Changes to a nanobody directed at a bacterial 2Fe-2S ferredoxin-type protein

A site that mixes carboxylates with aliphatic side chains poses a chemical problem: covering nonpolar groups is favorable, but stripping water from the neighboring charges is costly. The target here, a bacterial 2Fe-2S ferredoxin-type domain-containing protein, presented such a surface to a 124-residue nanobody (VHH).

Target sequence: MAVLHVTDRDGRNHTLEGAEGWRVMEILRDHGVGVEGICGGACDCATCHVIVAPDWAGRLHPAREDELLKLDELPAIEATSRLSCQILWEEALDGLTLTLAEVN

Starting nanobody: ELQLVESGGGLVQAGGSLTVSCAASGRDFSLFHMGWSRQAPGKERELVAGIGVFRGTFYADSVKGRFTISRDNAKNTLYLQMNSLKPEDTAMYYCAAKSRRAGGPWDWDNFDYWGQGTQVTVSG

Here is the predicted structure of the unmutated complex.
Amino acid sequence: MAVLHVTDRDGRNHTLEGAEGWRVMEILRDHGVGVEGICGGACDCATCHVIVAPDWAGRLHPAREDELLKLDELPAIEATSRLSCQILWEEALDGLTLTLAEVN
Amino acid sequence: ELQLVESGGGLVQAGGSLTVSCAASGRDFSLFHMGWSRQAPGKERELVAGIGVFRGTFYADSVKGRFTISRDNAKNTLYLQMNSLKPEDTAMYYCAAKSRRAGGPWDWDNFDYWGQGTQVTVSG
Repeated sequence: MAVLHVTDRDGRNHTLEGAEGWRVMEILRDHGVGVEGICGGACDCATCHVIVAPDWAGRLHPAREDELLKLDELPAIEATSRLSCQILWEEALDGLTLTLAEVN
Repeated sequence: ELQLVESGGGLVQAGGSLTVSCAASGRDFSLFHMGWSRQAPGKERELVAGIGVFRGTFYADSVKGRFTISRDNAKNTLYLQMNSLKPEDTAMYYCAAKSRRAGGPWDWDNFDYWGQGTQVTVSG
């Protein structure tokens, strides 16, 4: 069983079971953890902004140009910021650790 | 505190090219969205170009296609390459920075740090 570790915007820790092929955003939304509204998966939703733990940031596929351009528009970006709608869950990511970023 | 020092300004003929630079010190340059603004005598300061922490770029319509902003985080230096210069590009050019936490490099209202400026004068 592969799990995602999330610190939400209130500072609470969650351990969420991942489903192969799901976007991380969908895992968060399915468990009711901080992701609101509809994200089209095309880097168009600020609520997908997560901060990936440094130990994990290098293990993810690199962000595409569209994602990087969108990230630069958001408040509170960090060096390891990603959009959770752009991270596809796979079993190899067991233990992936992230923090939900401030929306505004 | 982040300190910004511009250089490279000068006199250039219309149609010519010039690169201005901004050296940053005092804080980690990679933490900031950066931008260039300019102010001509008697005019309001205007955003010319911006570049984000992840290198997303913005250009004012008046310079698009002629100016190129870039950053070198290893050298803590911001650049503005200006080509096809026109007399209306004459202005004091200012380097500016704001925290990556304050939103994108497109809105001057939130820039926290400013350099002293470097004069660019385009004759002809």

All structures and binding changes were computational predictions, not experimental observations. A script chose the changes, and each mutant was made from and compared with the incumbent, the best design up to that point. Residues are numbered sequentially along each chain, not by an antibody convention.

(1) Due to Arg101Tyr, in the binder's third complementarity-determining region (CDR3), the predicted interaction was undermined. A positive charge gave way to a neutral aromatic ring. Neither the starting design nor the mutant could be placed reliably on the target, so no contact could account for the result.

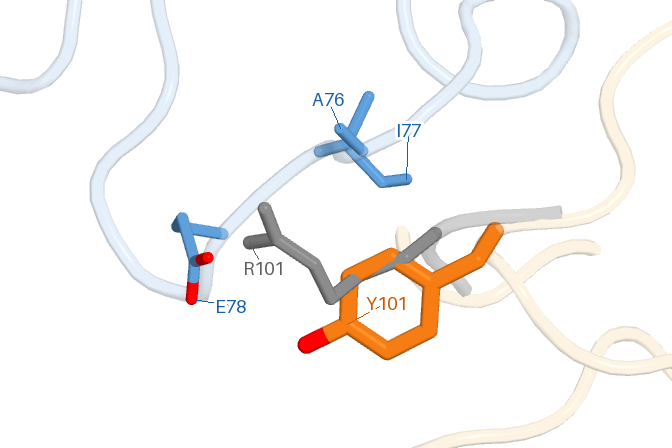
Arg101Tyr near target Ala76, Ile77 and Glu78, with the old side chain in gray, the new one in orange and target residues in blue. In every panel, a dashed line is a polar contact in that particular model; the text counts only contacts that most of the models share.

(2) With Phe54Ile, in CDR2, predicted binding went down. The side chain stayed hydrophobic but became smaller and branched. The binding geometry remained uncertain, leaving the cause open.

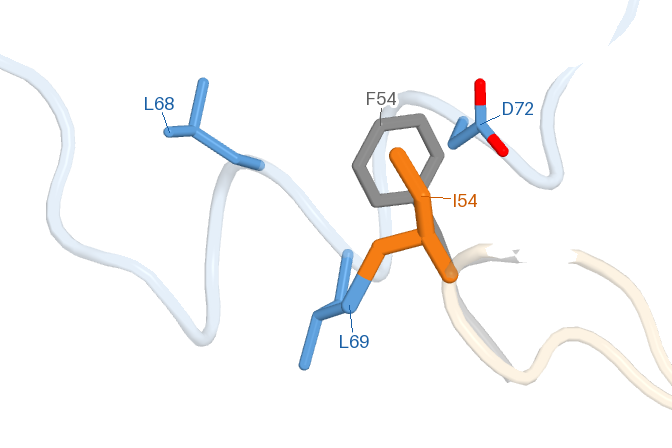
Phe54Ile near target Leu68, Leu69 and Asp72, with the old binder superposed on the new pose.

(3) What Arg100Trp produced was weaker modelled binding. Removing a CDR3 cation may have reduced attraction to the acidic target, although there was no dependable structure to support this inference.

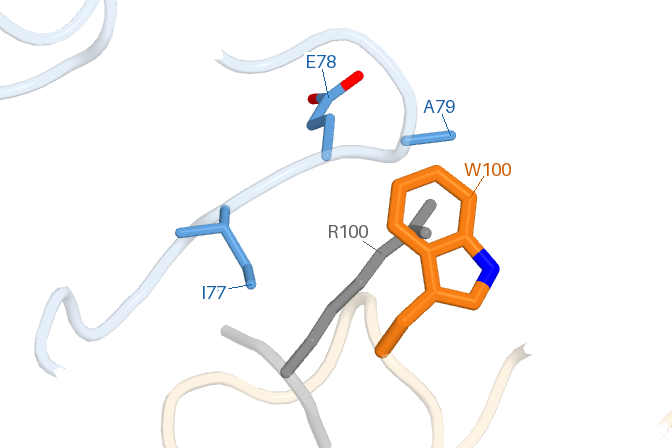
Arg100Trp beside target Ile77, Glu78 and Ala79.

(4) As a variant of the incumbent, Phe54Lys was predicted to be a weaker binder. It had no well-defined interface to interpret. Simply adding positive charge, at least at the expense of this CDR2 ring, did not appear to help.

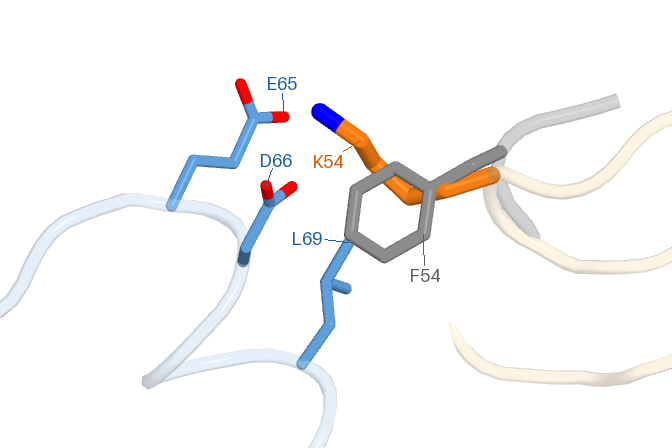
Phe54Lys near target Glu65, Asp66 and Leu69, with the old binder superposed on the new pose.

(5) When Phe58Tyr/Arg100Tyr was applied, association with the target was expected to weaken. The pair added a hydroxyl in CDR2 and removed a charge from CDR3. Their effects could not be separated, and the complex remained ill-defined.

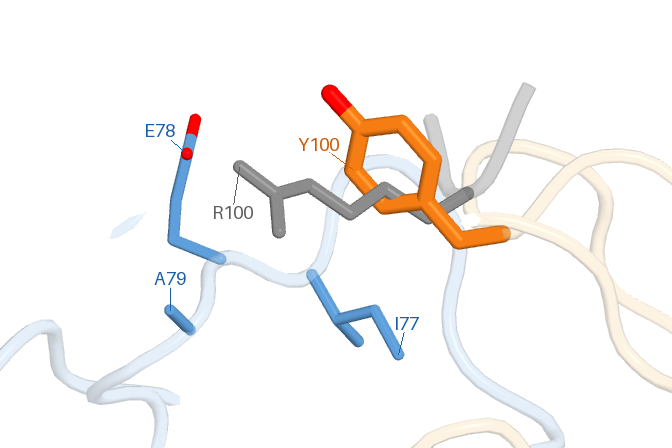
Arg100Tyr beside target Ile77, Glu78 and Ala79.

(6) The Gly52Asp mutant was computed to associate less readily than the incumbent. An aspartate in CDR2 could have restricted the loop or repelled the acidic target, but without a settled orientation neither idea could be checked.

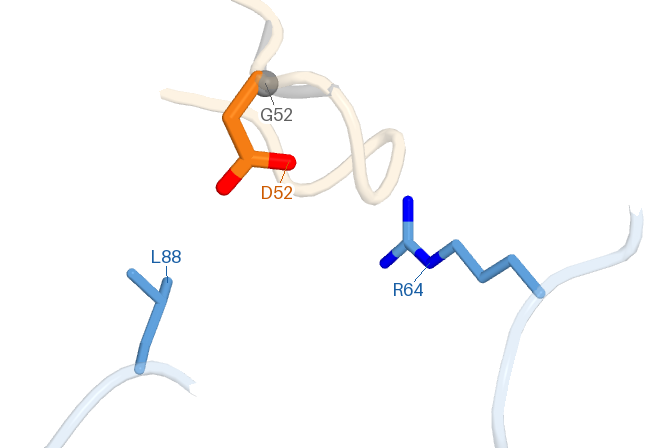
Gly52Asp near target Arg64 and Leu88, with the old binder superposed on the new pose.

(7) Due to Phe54Leu/Arg100Tyr, the modelled interaction was weakened. CDR2 lost an aromatic ring, while CDR3 gained one in place of a charge. Again there were no trustworthy contacts to explain the decline.

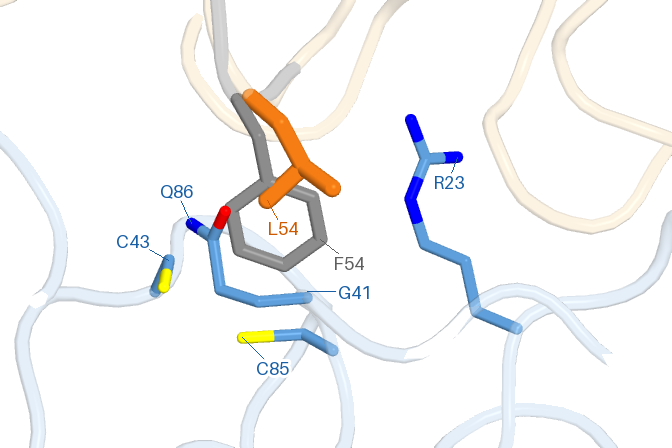
Phe54Leu near target Arg23, Gly41, Cys43, Cys85 and Gln86, with the old binder superposed on the new pose.

(8) With Val53Phe/Arg55Ser, both in CDR2, predicted binding went up sharply, and the mutant became the incumbent. A well-defined complex appeared for the first time. Binder Phe53 lay against target Ile77, Glu78 and Ala79, and the backbones of both Phe53 and Ser55 hydrogen-bonded to target Asp72. The larger ring plausibly anchored the loop while the small serine let it approach the carboxylate, but neither change was tested alone.

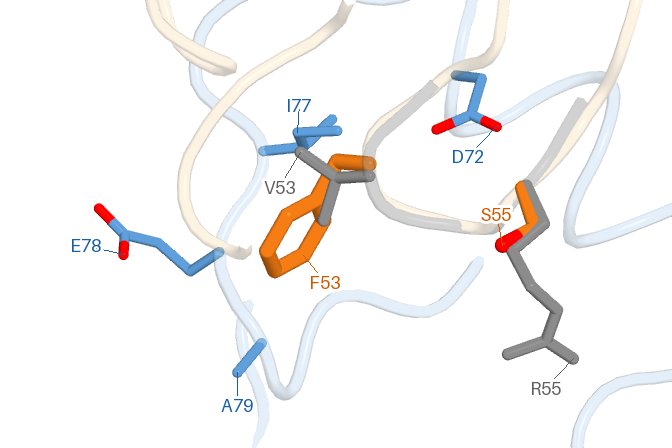
Val53Phe/Arg55Ser with target Asp72, Ile77, Glu78 and Ala79.

(9) What Gly52Asn/Gly56Lys produced was far weaker predicted binding. In the incumbent's CDR2, Gly52 had only grazed target Asp72, whereas the Gly56 backbone had hydrogen-bonded to it. The mutant no longer adopted a reliable binding mode. One or both larger side chains may have crowded the loop around the aspartate.

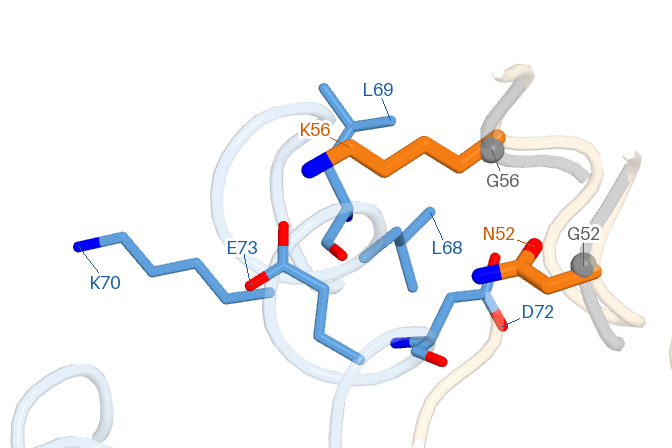
Gly52Asn/Gly56Lys superposed on the earlier design's pose, with target Leu68, Leu69, Lys70, Asp72 and Glu73.

(10) As a variant of the incumbent, Gly104Ala, in CDR3, was a weaker binder in the model. The glycine had formed a backbone-to-backbone hydrogen bond with target Glu73, against which alanine merely packed. Binder Arg101 also lost its backbone hydrogen bond and packing with target Ala76, suggesting that a single methyl group had shifted the wider loop.

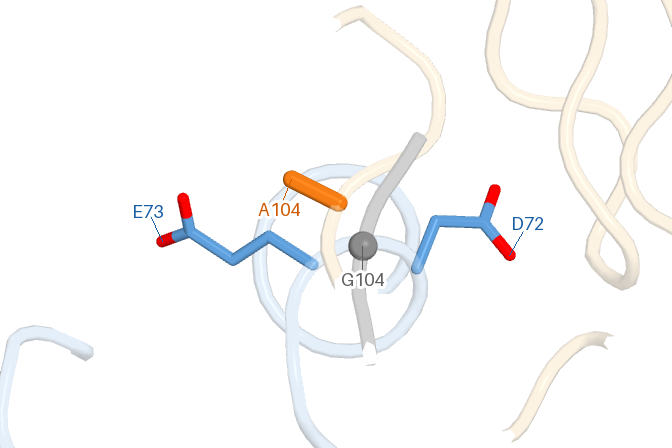
Gly104Ala beside target Asp72 and Glu73.

(11) When Gly104Leu was applied, binding was predicted to weaken. The backbone hydrogen bond to target Glu73 gave way to marginal contact, and binder Arg101 again lost both interactions with target Ala76. As with alanine, the likely difficulty was a loop conformation that left little room for a side chain.

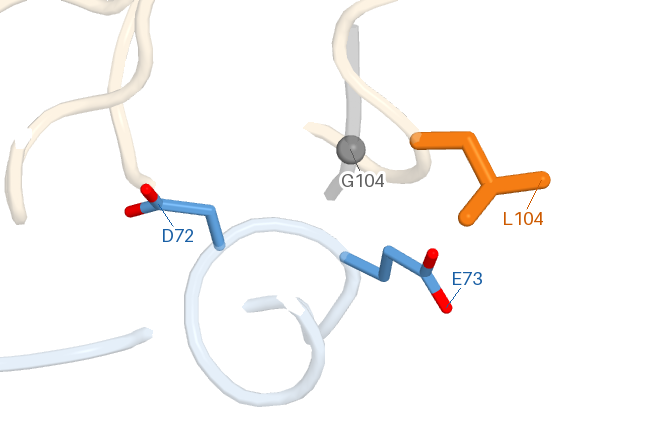
Gly104Leu beside target Asp72 and Glu73.

(12) The CDR3 mutant Arg100Tyr/Gly103Ile was computed to associate less readily than the incumbent. Binder Arg100 had formed a salt bridge with target Glu78, hydrogen-bonded to the backbone of target Ile77 and packed against that residue. Tyrosine kept only the packing. Binder Gly103 had brushed target Glu73, Leu74 and Pro75, whereas isoleucine just reached the target's Asn104. Binder Phe53 also lost contact with Glu78, and binder Arg101 lost its hydrogen bond and packing with target Ala76. The missing charge pair and a displaced loop may both have contributed.

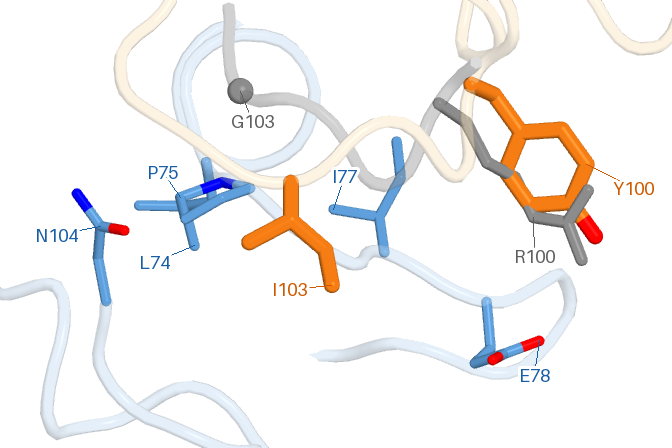
Arg100Tyr/Gly103Ile with target Leu74, Pro75, Ile77, Glu78 and Asn104.

(13) Due to Gly104Asp, the predicted interaction was severely undermined. The binder's glycine had bonded to the backbone of target Glu73, but with aspartate the complex could not be placed with confidence. Repulsion from target Asp72 and Glu73 probably compounded the cost of replacing glycine already seen with alanine and leucine.

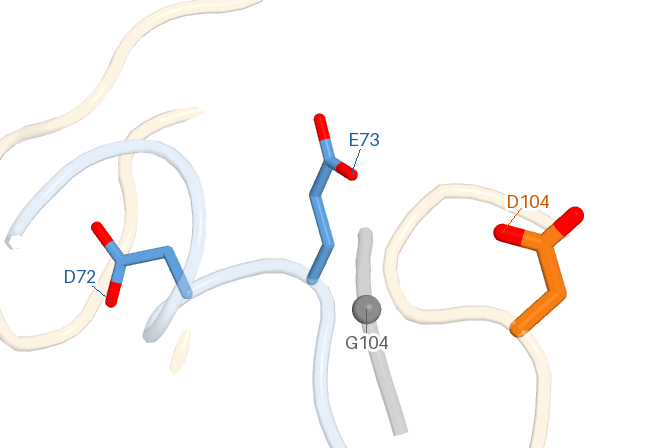
Gly104Asp superposed on the earlier design's pose, with target Asp72 and Glu73.

(14) With Ser55Lys/Arg101Lys, modelled binding went down. In CDR2, the backbone hydrogen bond from position 55 to target Asp72 dwindled to a glancing contact. In CDR3, Lys101 preserved the salt bridge to target Glu78 and the backbone bond to target Ala76, but not arginine's packing against Ala76. Binder Phe53 also lost its packing against Glu78. The extra positive charge apparently did not offset the poorer fit, though the cost could not be assigned to either change.

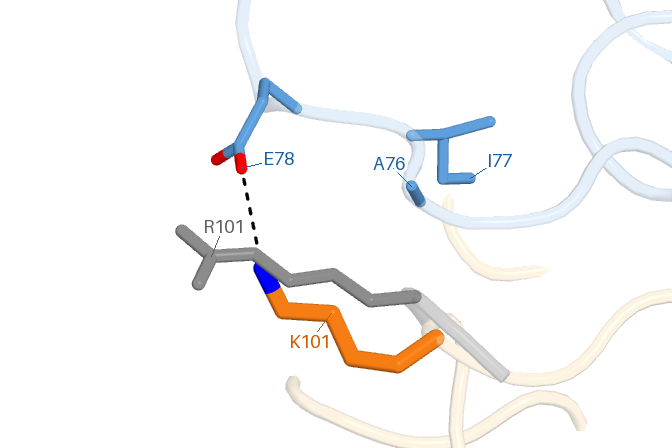
Arg101Lys beside target Ala76, Ile77 and Glu78.

(15) What Gly56Ser produced was tighter predicted binding, and the change was carried forward. This CDR2 position kept its backbone hydrogen bond to target Asp72, while serine added a side-chain hydrogen bond to the same residue and rested against target Leu69. A small hydroxyl-bearing side chain seemed well suited to replacing the water that a carboxylate gives up on binding.

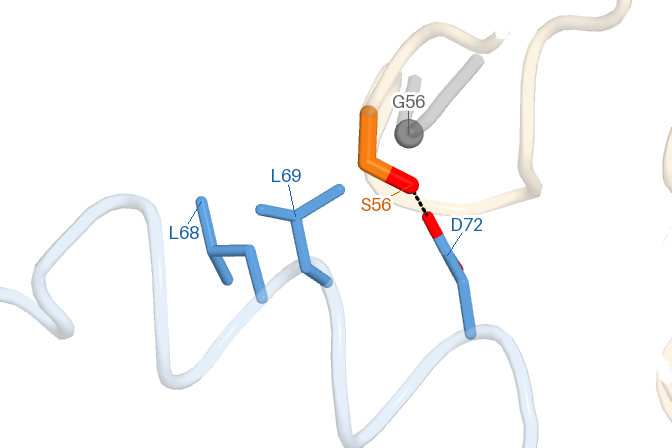
Gly56Ser with target Leu68, Leu69 and Asp72.

(16) As a variant of the incumbent, Phe53Val/Arg100Tyr was predicted to be a much weaker binder. Binder Phe53 had bonded through its backbone to target Asp72 and covered target Ile77 and Ala79, while binder Arg100 had engaged Ile77 and Glu78. No dependable complex survived their replacement. Because mutant 12 had retained a defined interface despite Arg100Tyr, loss of the Phe53 ring may have mattered considerably, but the backgrounds differed and this remained an inference.

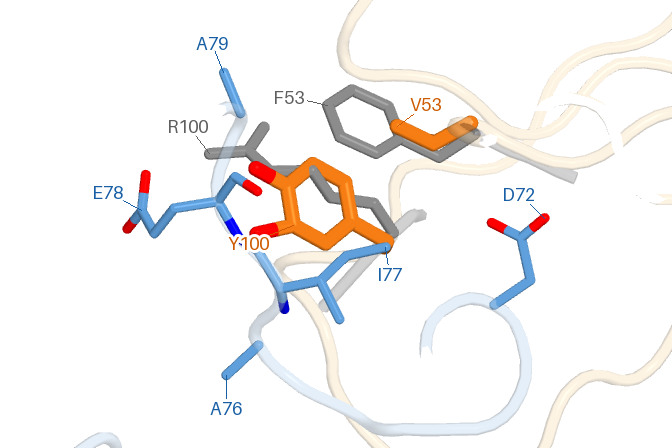
Phe53Val/Arg100Tyr with target Asp72, Ala76, Ile77, Glu78 and Ala79.

(17) When Pro105Ala was applied in CDR3, binding was expected to strengthen, and the mutant replaced the incumbent. Proline had made no persistent contact with the target. Alanine packed against target Asp72 and formed a backbone-to-backbone hydrogen bond with it. Further main-chain bonds appeared between binder Arg100 and target Ile77, and between binder Gly103 and target Pro75. Unlike proline, alanine has an amide hydrogen and an unconstrained backbone, which probably let the loop align with the target's main chain.

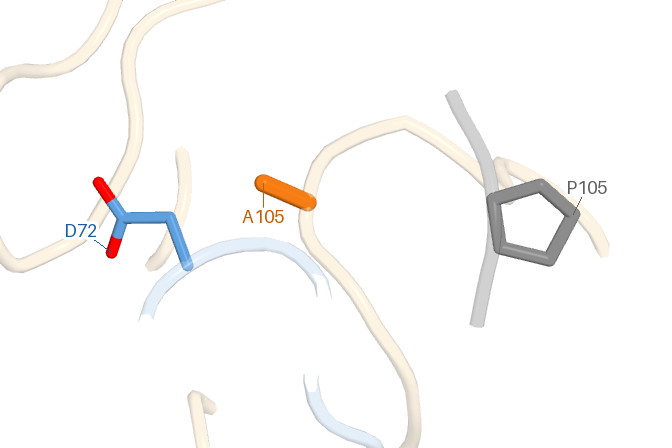
Pro105Ala beside target Asp72, with the old binder superposed on the new pose.

The best design overall carried Val53Phe/Arg55Ser/Gly56Ser/Pro105Ala. It was predicted to bind far better than the starting nanobody, through a confidently modelled interface.

Final nanobody: ELQLVESGGGLVQAGGSLTVSCAASGRDFSLFHMGWSRQAPGKERELVAGIGFFSSTFYADSVKGRFTISRDNAKNTLYLQMNSLKPEDTAMYYCAAKSRRAGGAWDWDNFDYWGQGTQVTVSG

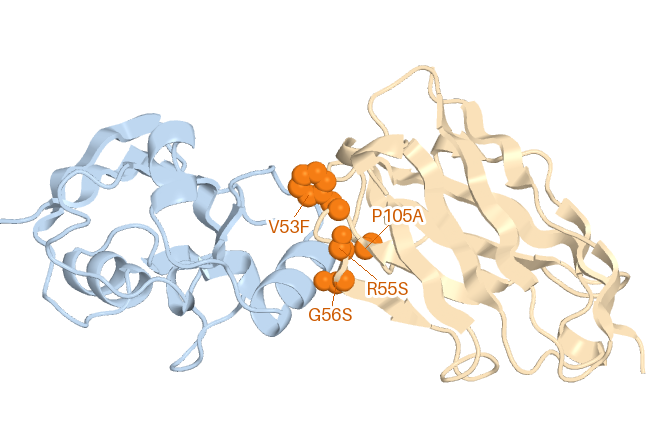
The final complex, with the target in pale blue, the binder in pale orange and the side chains that differ from the start as orange spheres.

The predictions favored a binder that surrounded target Asp72, on a helix, with hydrogen bonds and covered the neighboring nonpolar surface with aromatic rings. In CDR2, the backbones of Phe53, Phe54 and Ser56, together with the Ser56 hydroxyl, bonded to that aspartate. Phe53 lay on target Ile77, Glu78 and Ala79, and Phe54 on target Leu68, Leu71, Asp72, Ile77, Ala79 and Ser81. Small polar serines suited binder positions 55 and 56. Binder His33, in CDR1, and Trp106, in CDR3, added packing against target Asp72 and Glu73, respectively.

In CDR3, the predictions favored arginines at 100 and 101, both paired with target Glu78. They also favored a compact Gly103, Gly104 and Ala105 segment whose backbone could bond to the target's. They disfavored every side chain tried at binder position 104, especially an acidic one, and proline at 105. Mutants that replaced binder Gly52, Phe53 or Phe54, put lysine at 55 or 56, or exchanged Arg100 or Arg101 for an aromatic residue were also predicted to bind less well, although that evidence came from paired changes or from designs without a defined complex.